# Antibody variants against a DUF2809 domain-containing protein

The target is a DUF2809 domain-containing protein from Alicyclobacillus: MRFLKPRWVCRIVGWLYAALGAAGTLSRDLGLYFRFTPVEAYLYLGLGVWAIWAARQRTRTSVLALLGVGMVSFAWALSPWIGLPAPVLRALGSQQPLDLLIRELVAIWGIGTAVKAVTDWRASHRSTTS

The starting antibody Fv has heavy (H:) and light (L:) chains, each numbered sequentially: VH: QVQLQESGPGLVKPSETLSLTCTVSGFSFGYYYDHWVRQAPGKGLEWLGVIYKGGGAYYNTPFTSRLTISVDTSKNQFSLKLSSVTAADTAVYYCARSDYGYIPHWGQGTLVTVSS VL: EIVLTQSPDFQSVTPKEKVTITCRASQSVLFLLHWYQQKPDQSPKLLIKHATTLQSGIPSRFSGSGSGTDFTLTINSLEAEDAATYYCQQHLLYPLTFGQGTKLEIK

The predicted pose of the binder on its target:
């Protein structure tokens, strides 16, 4: 199942976020679907570059990057519900349904892949002691 | 079962602030968000805005300068304030709750008339 | 802003006939289009969610189809109680938008 391999997922998520971040730093708008704040663009770009870099490293590094990117994406998607000050919320972006969908999918896919990799690693070691 | 009820004055004078409150009863799981929608007499539905449980809000473009939506989670209420109203703001105002962008739960609606 | 255009605006229909209402979006909304029924002096009622999924409690004579920009609501055998105004609504981008409505009457 290639869609759950840490390095492959890290590469795809990394390029997705890097592309969104690059579009946001070069333009406030991307077609008819995205409008970016500077903070939003830099978050996408930073997380994207991190994930792309991590995908070229050992699998352990990709797993850590997927946990990091996934947790940040999850918190970002939940920001309208957690009571942040209004200026912070505006800086994080409009939180449109498409934006929330992308961030939630990345969070689930990234964290899910990372957890599966850890549980598979633990299972292989546990089987030698049982 | 979720039920919504609008309350507030049915008559508002021009240039004043229209203020409505929606009281929600019944159980909702944690990721709900709440809408205001209006319908001028004989016209279609117009989305005004949304507020999330934590206070994040998004307003329809024509209303960004005049509209405020707020939430009081302790009372399970959310409210609408629309400033500087005119006769064009006469409409039935609905409150609504959703989880996934479609809106399964609507209030009964309250007619607000803007007249001198 | 995504504009939803319904067709027709008005239709007078004989009972037991098949009725088709279309909704066209100005840009793709994927499958994130919903249909509502509104009877006079009542709140809108959700009929179809995510283009094709029937809301619980809605009769099976209602069905939805389409994706992207073109969507269809179908009533296979119209009943007298189906006389109402029907709206489509998208939720891909804020502002959420509704179609202008299609009024059905019984002949």
């Amino acid at each position: 199942m290639r869609f759950l391999k840490p390095r492959w997922v890290c590469r795809i998520v990394g390029w997705l976020y890097a592309a969104l971040g690059a579009a946001g730093t070069l333009s406030r708008d991307l077609g008819l679907y995205f409008r970016f704040t500077p903070v939003e663009a830099y978050l996408y770009l930073g997380l994207g570059v991190w994930a792309i870099w991590a995908a070229r490293q050992r699998t352990r590094t990709s797993v850590l990057a997927l946990l990091g990117v996934g947790m940040v994406s999850f918190a970002w998607a939940l920001s309208p519900w957690i009571g942040l000050p209004a200026p912070v919320l505006r800086a994080l972006g409009s939180q449109q349904p498409l934006d929330l969908l992308i961030r939630e999918l990345v969070a689930i896919w990234g964290i899910g892949t990372a957890v599966k990799a850890v549980t598979d690693w633990r299972a292989s070691h546990r089987s030698t002691t049982s | 079962q979720v039920q919504l009820q609008e309350s507030g004055p049915g008559l508002v004078k021009p240039s004043e602030t229209l203020s409505l409150t929606c009281t929600v009863s019944g159980f909702s799981f944690g990721y709900y968000y709440d809408h205001w929608v209006r319908q001028a007499p004989g016209k279609g539905l117009e989305w005004l805005g949304v507020i999330y449980k934590g206070g994040g809000a998004y307003y329809n473009t024509p209303f960004t300068s005049r509209l405020t939506i707020s939430v009081d989670t302790s009372k399970n209420q959310f409210s609408l304030k629309l400033s500087s109203v005119t006769a064009a703001d006469t409409a039935v105002y609905y409150c609504a709750r959703s989880d996934y962008g479609y809106i399964p739960h609507w209030g009964q609606g309250t007619l607000v008339t803007v007249s001198s | 802003e995504i504009v939803l255009t319904q067709s027709p605006d008005f239709q007078s229909v004989t009972p037991k006939e098949k009725v088709t209402i279309t909704c066209r979006a100005s840009q793709s909304v994927l499958f994130l289009l919903h249909w509502y029924q509104q009877k006079p002096d009542q709140s809108p009622k959700l009929l179809i969610k995510h283009a094709t999924t029937l809301q619980s409690g809605i009769p099976s004579r209602f069905s939805g189809s389409g994706s992207g920009t073109d969507f269809t609501l179908t009533i296979n055998s119209l009943e007298a109680e189906d006389a109402a105004t029907y709206y489509c609504q998208q939720h891909l981008l804020y502002p959420l938008t509704f179609g202008q409505g299609t009024k059905l009457e019984i002949k």

All structures and outcomes here are a model's predictions, plausible but untested by experiment.

Trial 1. The substitution L:Y94H is predicted to bind far worse than the starting design, which serves as the template. In CDR-L3, L:Tyr94 rests against the target's Gln96 and Pro97 and hydrogen-bonds to Gln96 through its backbone. The smaller, more polar histidine may cover this patch poorly, but the variant cannot be placed reliably, so its contacts are unknown.

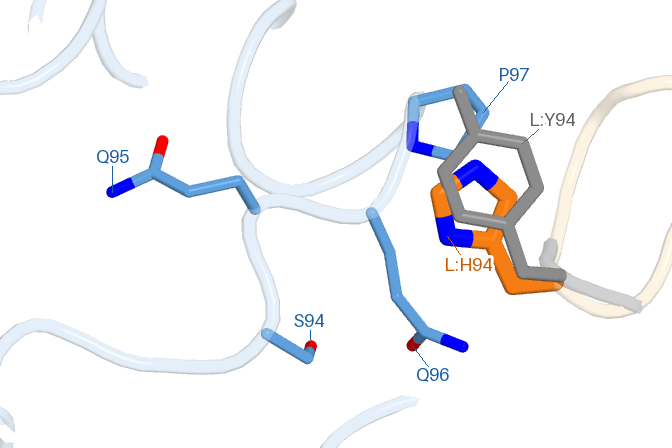
L:Y94H overlaid on the template's pose, with the old side chain gray, the new one orange and target residues Ser94 to Pro97 blue. Each close-up shows one of several predicted models, with close polar atoms joined by dashes; the description keeps to bonds found in a majority of the models.

Trial 2. With H:Y31F, the antibody is predicted to bind better, and this variant becomes the template. Both rings at this CDR-H1 position lie against the target's Leu78 and Trp81. Removing the hydroxyl probably suits these nonpolar helix residues, since a polar group is costly to bury without a partner. The gain comes even though L:Gln27 loses its hydrogen bond to the backbone of target Leu32.

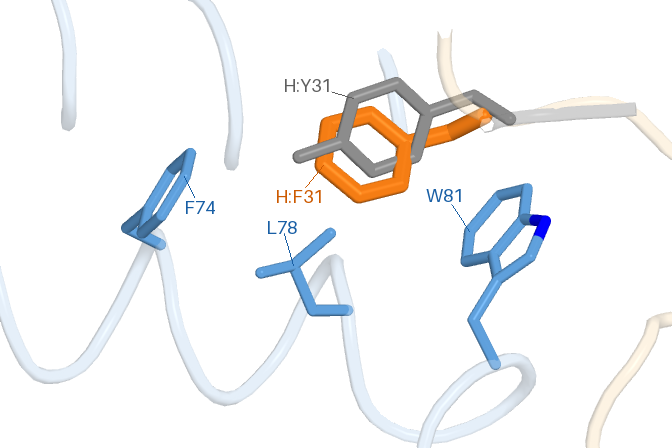
H:Y31F beside target residues Phe74, Leu78 and Trp81.

Trial 3. Combining H:K53V and H:Y100R makes predicted binding far worse. In the template, H:Lys53 of CDR-H2 leans on target Trp81, while H:Tyr100 of CDR-H3 grazes target Glu104. Valine lacks lysine's reach, and although arginine could in principle pair with glutamate, the model finds no dependable arrangement for the complex. Either substitution could be responsible.

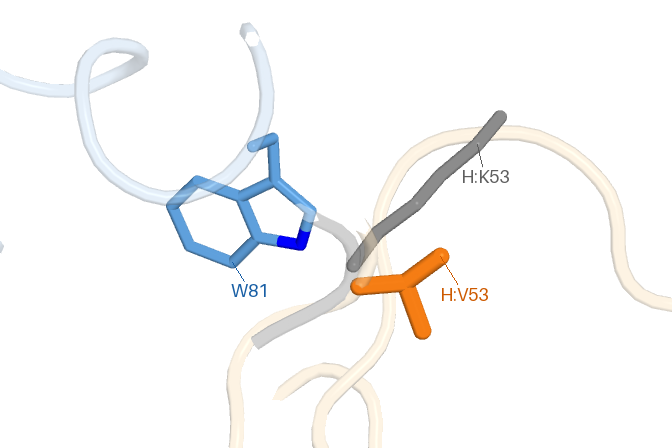
H:K53V near target Trp81, superimposed on the template's pose.

Trial 4. H:G54A is predicted to bind worse. The backbone of H:Gly54 in CDR-H2 hydrogen-bonds to the backbone of target Pro80, and alanine trades that bond for contact with target Trp81. Having no side chain may be what lets glycine bring the two backbones together.

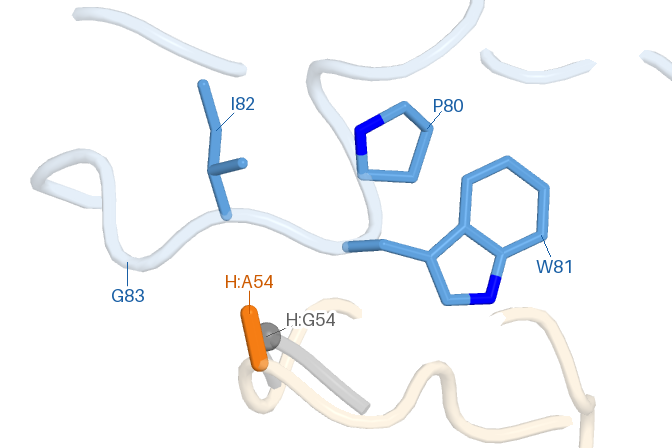
H:G54A with target residues Pro80, Trp81, Ile82 and Gly83.

Trial 5. A variant carrying H:Y58S and L:Y94L is predicted to bind much worse. Two aromatic rings go at once: H:Tyr58 of CDR-H2, which sits against target Ser94, and L:Tyr94, which covers target Gln96 and Pro97. The smaller replacements may leave this stretch unsupported, though there is no trustworthy pose to confirm it.

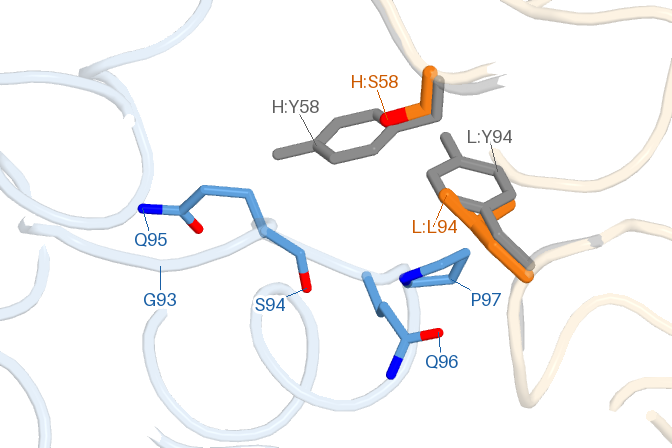
H:Y58S and L:Y94L overlaid on the template's pose, along target residues Gly93 to Pro97.

Trial 6. Pairing H:Y58F with H:Y100E gives far worse predicted binding. The first substitution removes the hydroxyl from the ring that meets target Ser94. The second puts a negative charge where H:Tyr100 skims target Glu104. Repulsion between the two glutamates is plausible, but the variant's placement is uncertain and the two effects cannot be separated.

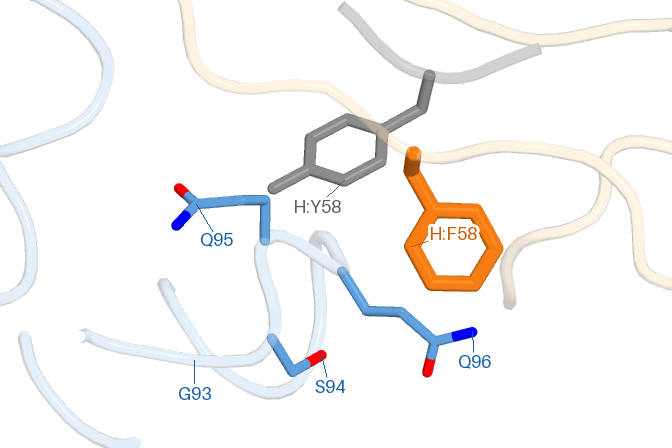
H:Y58F next to target residues Gly93 to Gln96.

Trial 7. Together, H:G54E and L:L32F are predicted to bind worse. H:Glu54 gives up glycine's backbone bond and only brushes the target's Pro80, Trp81 and Gly83. The light chain gains contacts: L:Phe32 in CDR-L1 settles against target Leu101, which the leucine hardly reaches, and L:Gln27 recovers its bond to the backbone of target Leu32. Given trial 4, losing the glycine is the likelier cause of the decline.

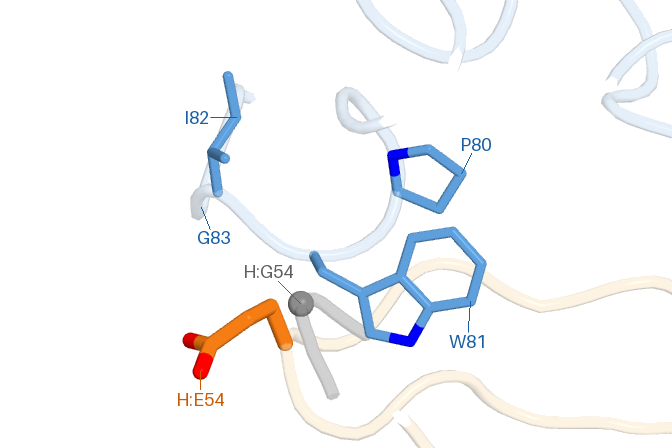
H:G54E alongside target residues Pro80 to Gly83.

Trial 8. When H:Y52N accompanies H:Y58F, the antibody is predicted to bind far worse. H:Tyr52 in CDR-H2 spans target Pro80 and Trp81, whereas the shorter asparagine meets only Trp81. H:Phe58 leaves target Ser94 for a faint contact with Gln96, and the backbone of H:Tyr32 loses its hydrogen bond to target Trp81. The pair seems to loosen the heavy chain's hold on both helix and loop.

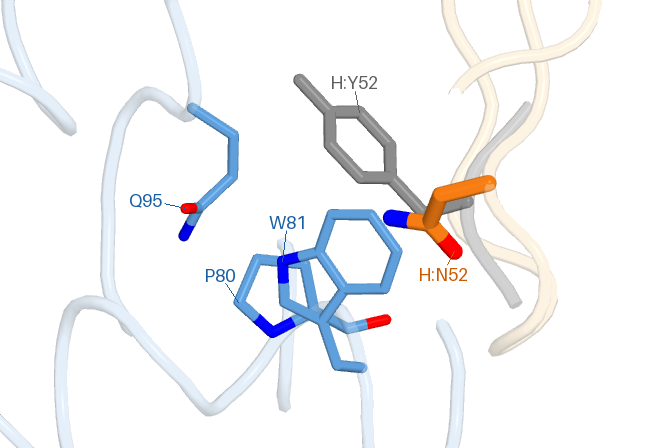
H:Y52N among target residues Pro80, Trp81 and Gln95.

Trial 9. For H:F31P with H:Y58N, the prediction is worse binding. Proline keeps phenylalanine's contact with target Trp81 but loses Leu78. H:Asn58 replaces the ring's packing against target Ser94 with a hydrogen bond to that residue's backbone. The new bond apparently does not make up for the lost aromatic surface.

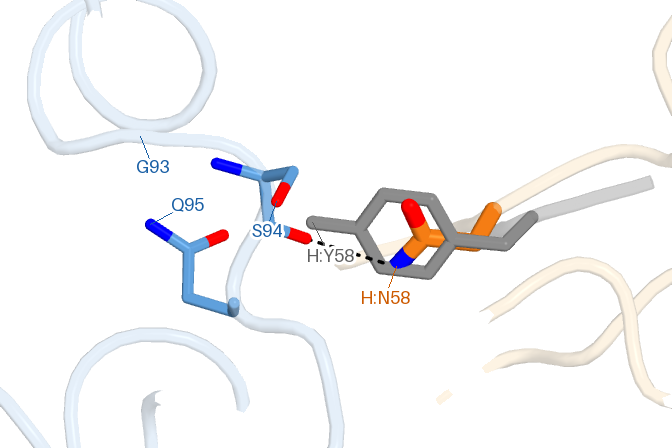
H:Y58N beside target residues Gly93, Ser94 and Gln95.

Trial 10. The double substitution H:G30F and H:G101L is predicted to bind better, and both join H:Y31F in the template. Neither glycine has a lasting contact with the target. Now H:Phe30 in CDR-H1 lies against target Trp81, and H:Leu101 in CDR-H3 reaches target Pro97. Both probably bury more nonpolar surface around residues the antibody already holds, though their separate contributions are unknown.

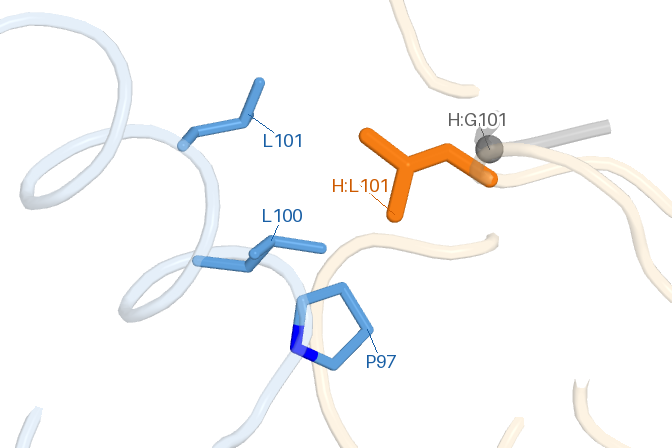
H:G101L with target residues Pro97, Leu100 and Leu101.

Trial 11. Adding H:Y58E and L:L93Q to the new template leaves predicted binding far worse. H:Glu58 makes only glancing contact with target Ser94 and Gln95, where tyrosine rests on Ser94. In CDR-L3, L:Leu93 nestles against target Tyr33 and Leu98, and glutamine exchanges this for a hydrogen bond to the backbone of target Leu32. Both polar replacements sacrifice packing, which likely explains the drop.

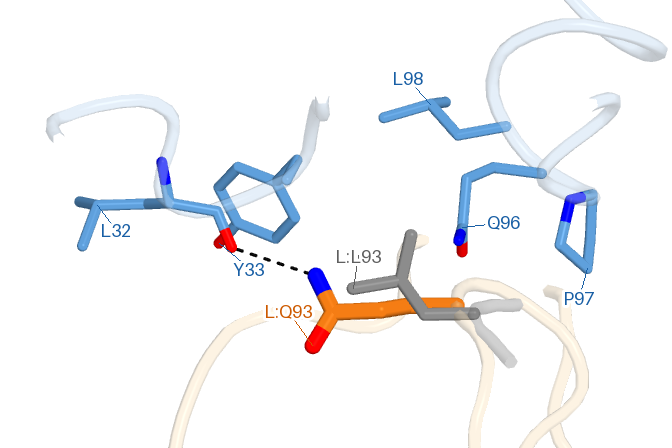
L:L93Q amid target residues Leu32, Tyr33 and Gln96 to Leu98.

Trial 12. L:H91Y plus L:L93T is predicted to bind much worse. In CDR-L3, L:Tyr91 contacts target Pro97 as the histidine does, while L:Thr93 keeps target Tyr33 but loses Leu98. H:Tyr52 also picks up target Gln95. The missing Leu98 contact echoes trial 11, but the bulkier ring at L:91 may carry its own cost.

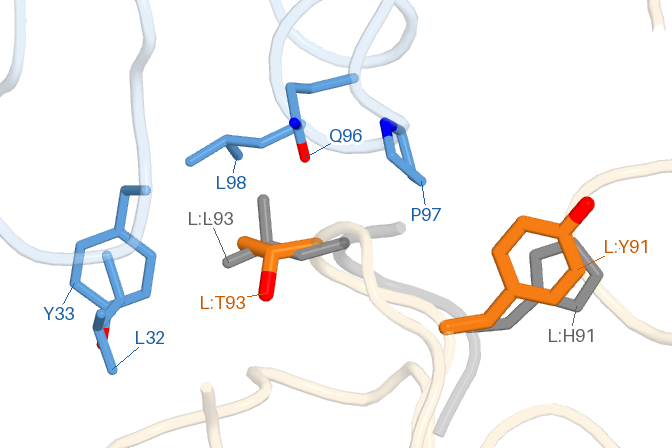
L:H91Y and L:L93T with target residues Leu32, Tyr33 and Gln96 to Leu98.

Trial 13. With L:S28N and L:H91A, predicted binding is worse. L:Asn28 in CDR-L1 preserves serine's hydrogen bond to target Tyr33, which is made by the antibody's backbone. L:Ala91 scarcely reaches target Pro97, against which the histidine packs. That lost packing is the more evident cost, even though L:Leu93 gains contact with target Gln96.

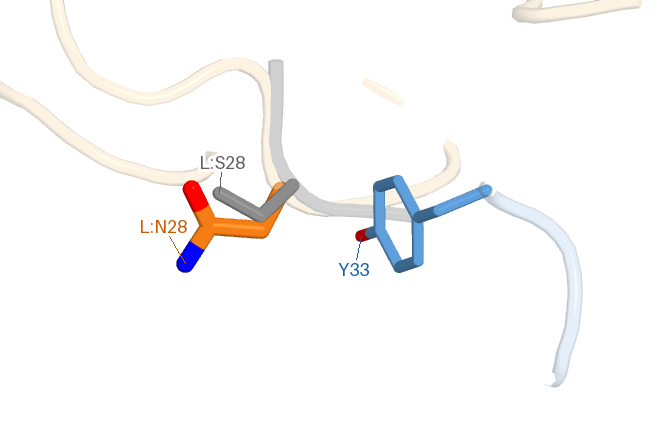
L:S28N next to target Tyr33.

Trial 14. On its own, L:Y94Q is predicted to bind worse. Glutamine retains the backbone hydrogen bond to target Gln96 and the contact with Pro97, but no longer packs against Gln96. Taken with the histidine and leucine variants, this suggests that tyrosine's broad ring contributes something beyond the backbone bond.

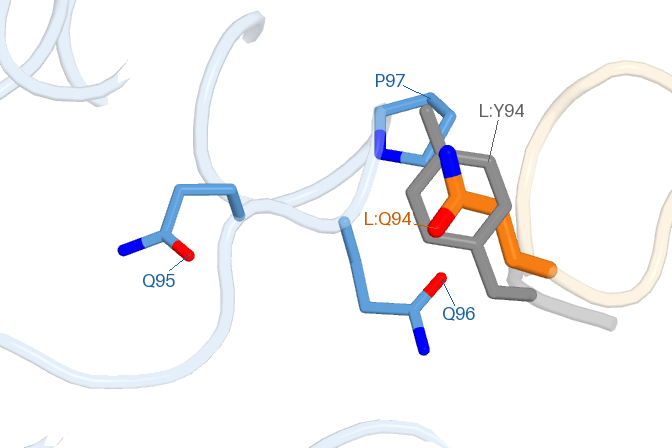
L:Y94Q beside target residues Gln95, Gln96 and Pro97.

Trial 15. Introducing L:L92I with L:L93Q yields a variant predicted to bind far worse. In CDR-L3, L:Ile92 keeps leucine's packing and backbone-to-backbone bond with target Leu98, but loses target Tyr33. L:Gln93 again swaps its predecessor's packing for a bond to the backbone of target Leu32. Neither position now packs against Tyr33, a likely reason for the loss.

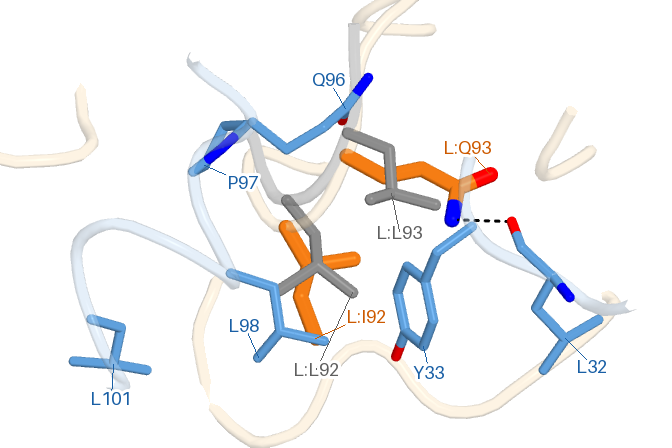
L:L92I and L:L93Q with target residues including Leu32, Tyr33, Leu98 and Leu101.

The best design is the template from trial 10, which carries H:G30F, H:Y31F and H:G101L. It is predicted to bind far better than the start, with moderate confidence in the modelled interface.

Its sequence is: VH: QVQLQESGPGLVKPSETLSLTCTVSGFSFFFYYDHWVRQAPGKGLEWLGVIYKGGGAYYNTPFTSRLTISVDTSKNQFSLKLSSVTAADTAVYYCARSDYLYIPHWGQGTLVTVSS VL: EIVLTQSPDFQSVTPKEKVTITCRASQSVLFLLHWYQQKPDQSPKLLIKHATTLQSGIPSRFSGSGSGTDFTLTINSLEAEDAATYYCQQHLLYPLTFGQGTKLEIK

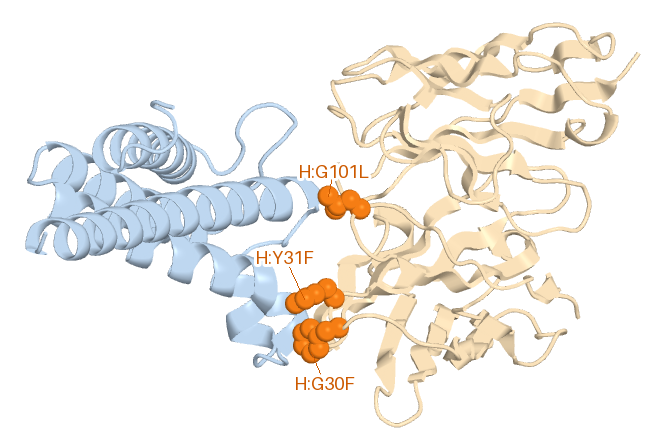
The final complex, with the target pale blue, the antibody pale orange and the side chains from H:G30F, H:Y31F and H:G101L as orange spheres.

The predictions favor a binder that covers two largely nonpolar patches on this target. The first is the helix bearing Leu78, Pro80 and Trp81. It suits aromatic rings at H:30, H:31 and H:52, with phenylalanine preferred to tyrosine at H:31. H:Lys53 adds packing, and backbone hydrogen bonds come from H:Tyr32 and H:Gly54, where glycine is favored.

The second patch comprises target Tyr33 and Gln96 to Leu98. Here the predictions favor leucines at L:92, L:93 and H:101, histidine at L:91 and tyrosine at L:94. Nearby, H:Tyr58 rests on target Ser94, and in the final model H:Tyr100 hydrogen-bonds to target Glu104. Only H:31, H:54 and L:94 are varied alone, so the other preferences are less certain.

The changes to avoid are adding a side chain at H:54, shrinking the rings that touch the target, and making L:93 polar. Variants that trade packing for a new hydrogen bond are predicted to bind worse, while the favored design adds nonpolar contact and keeps the antibody's backbone hydrogen bonds in place.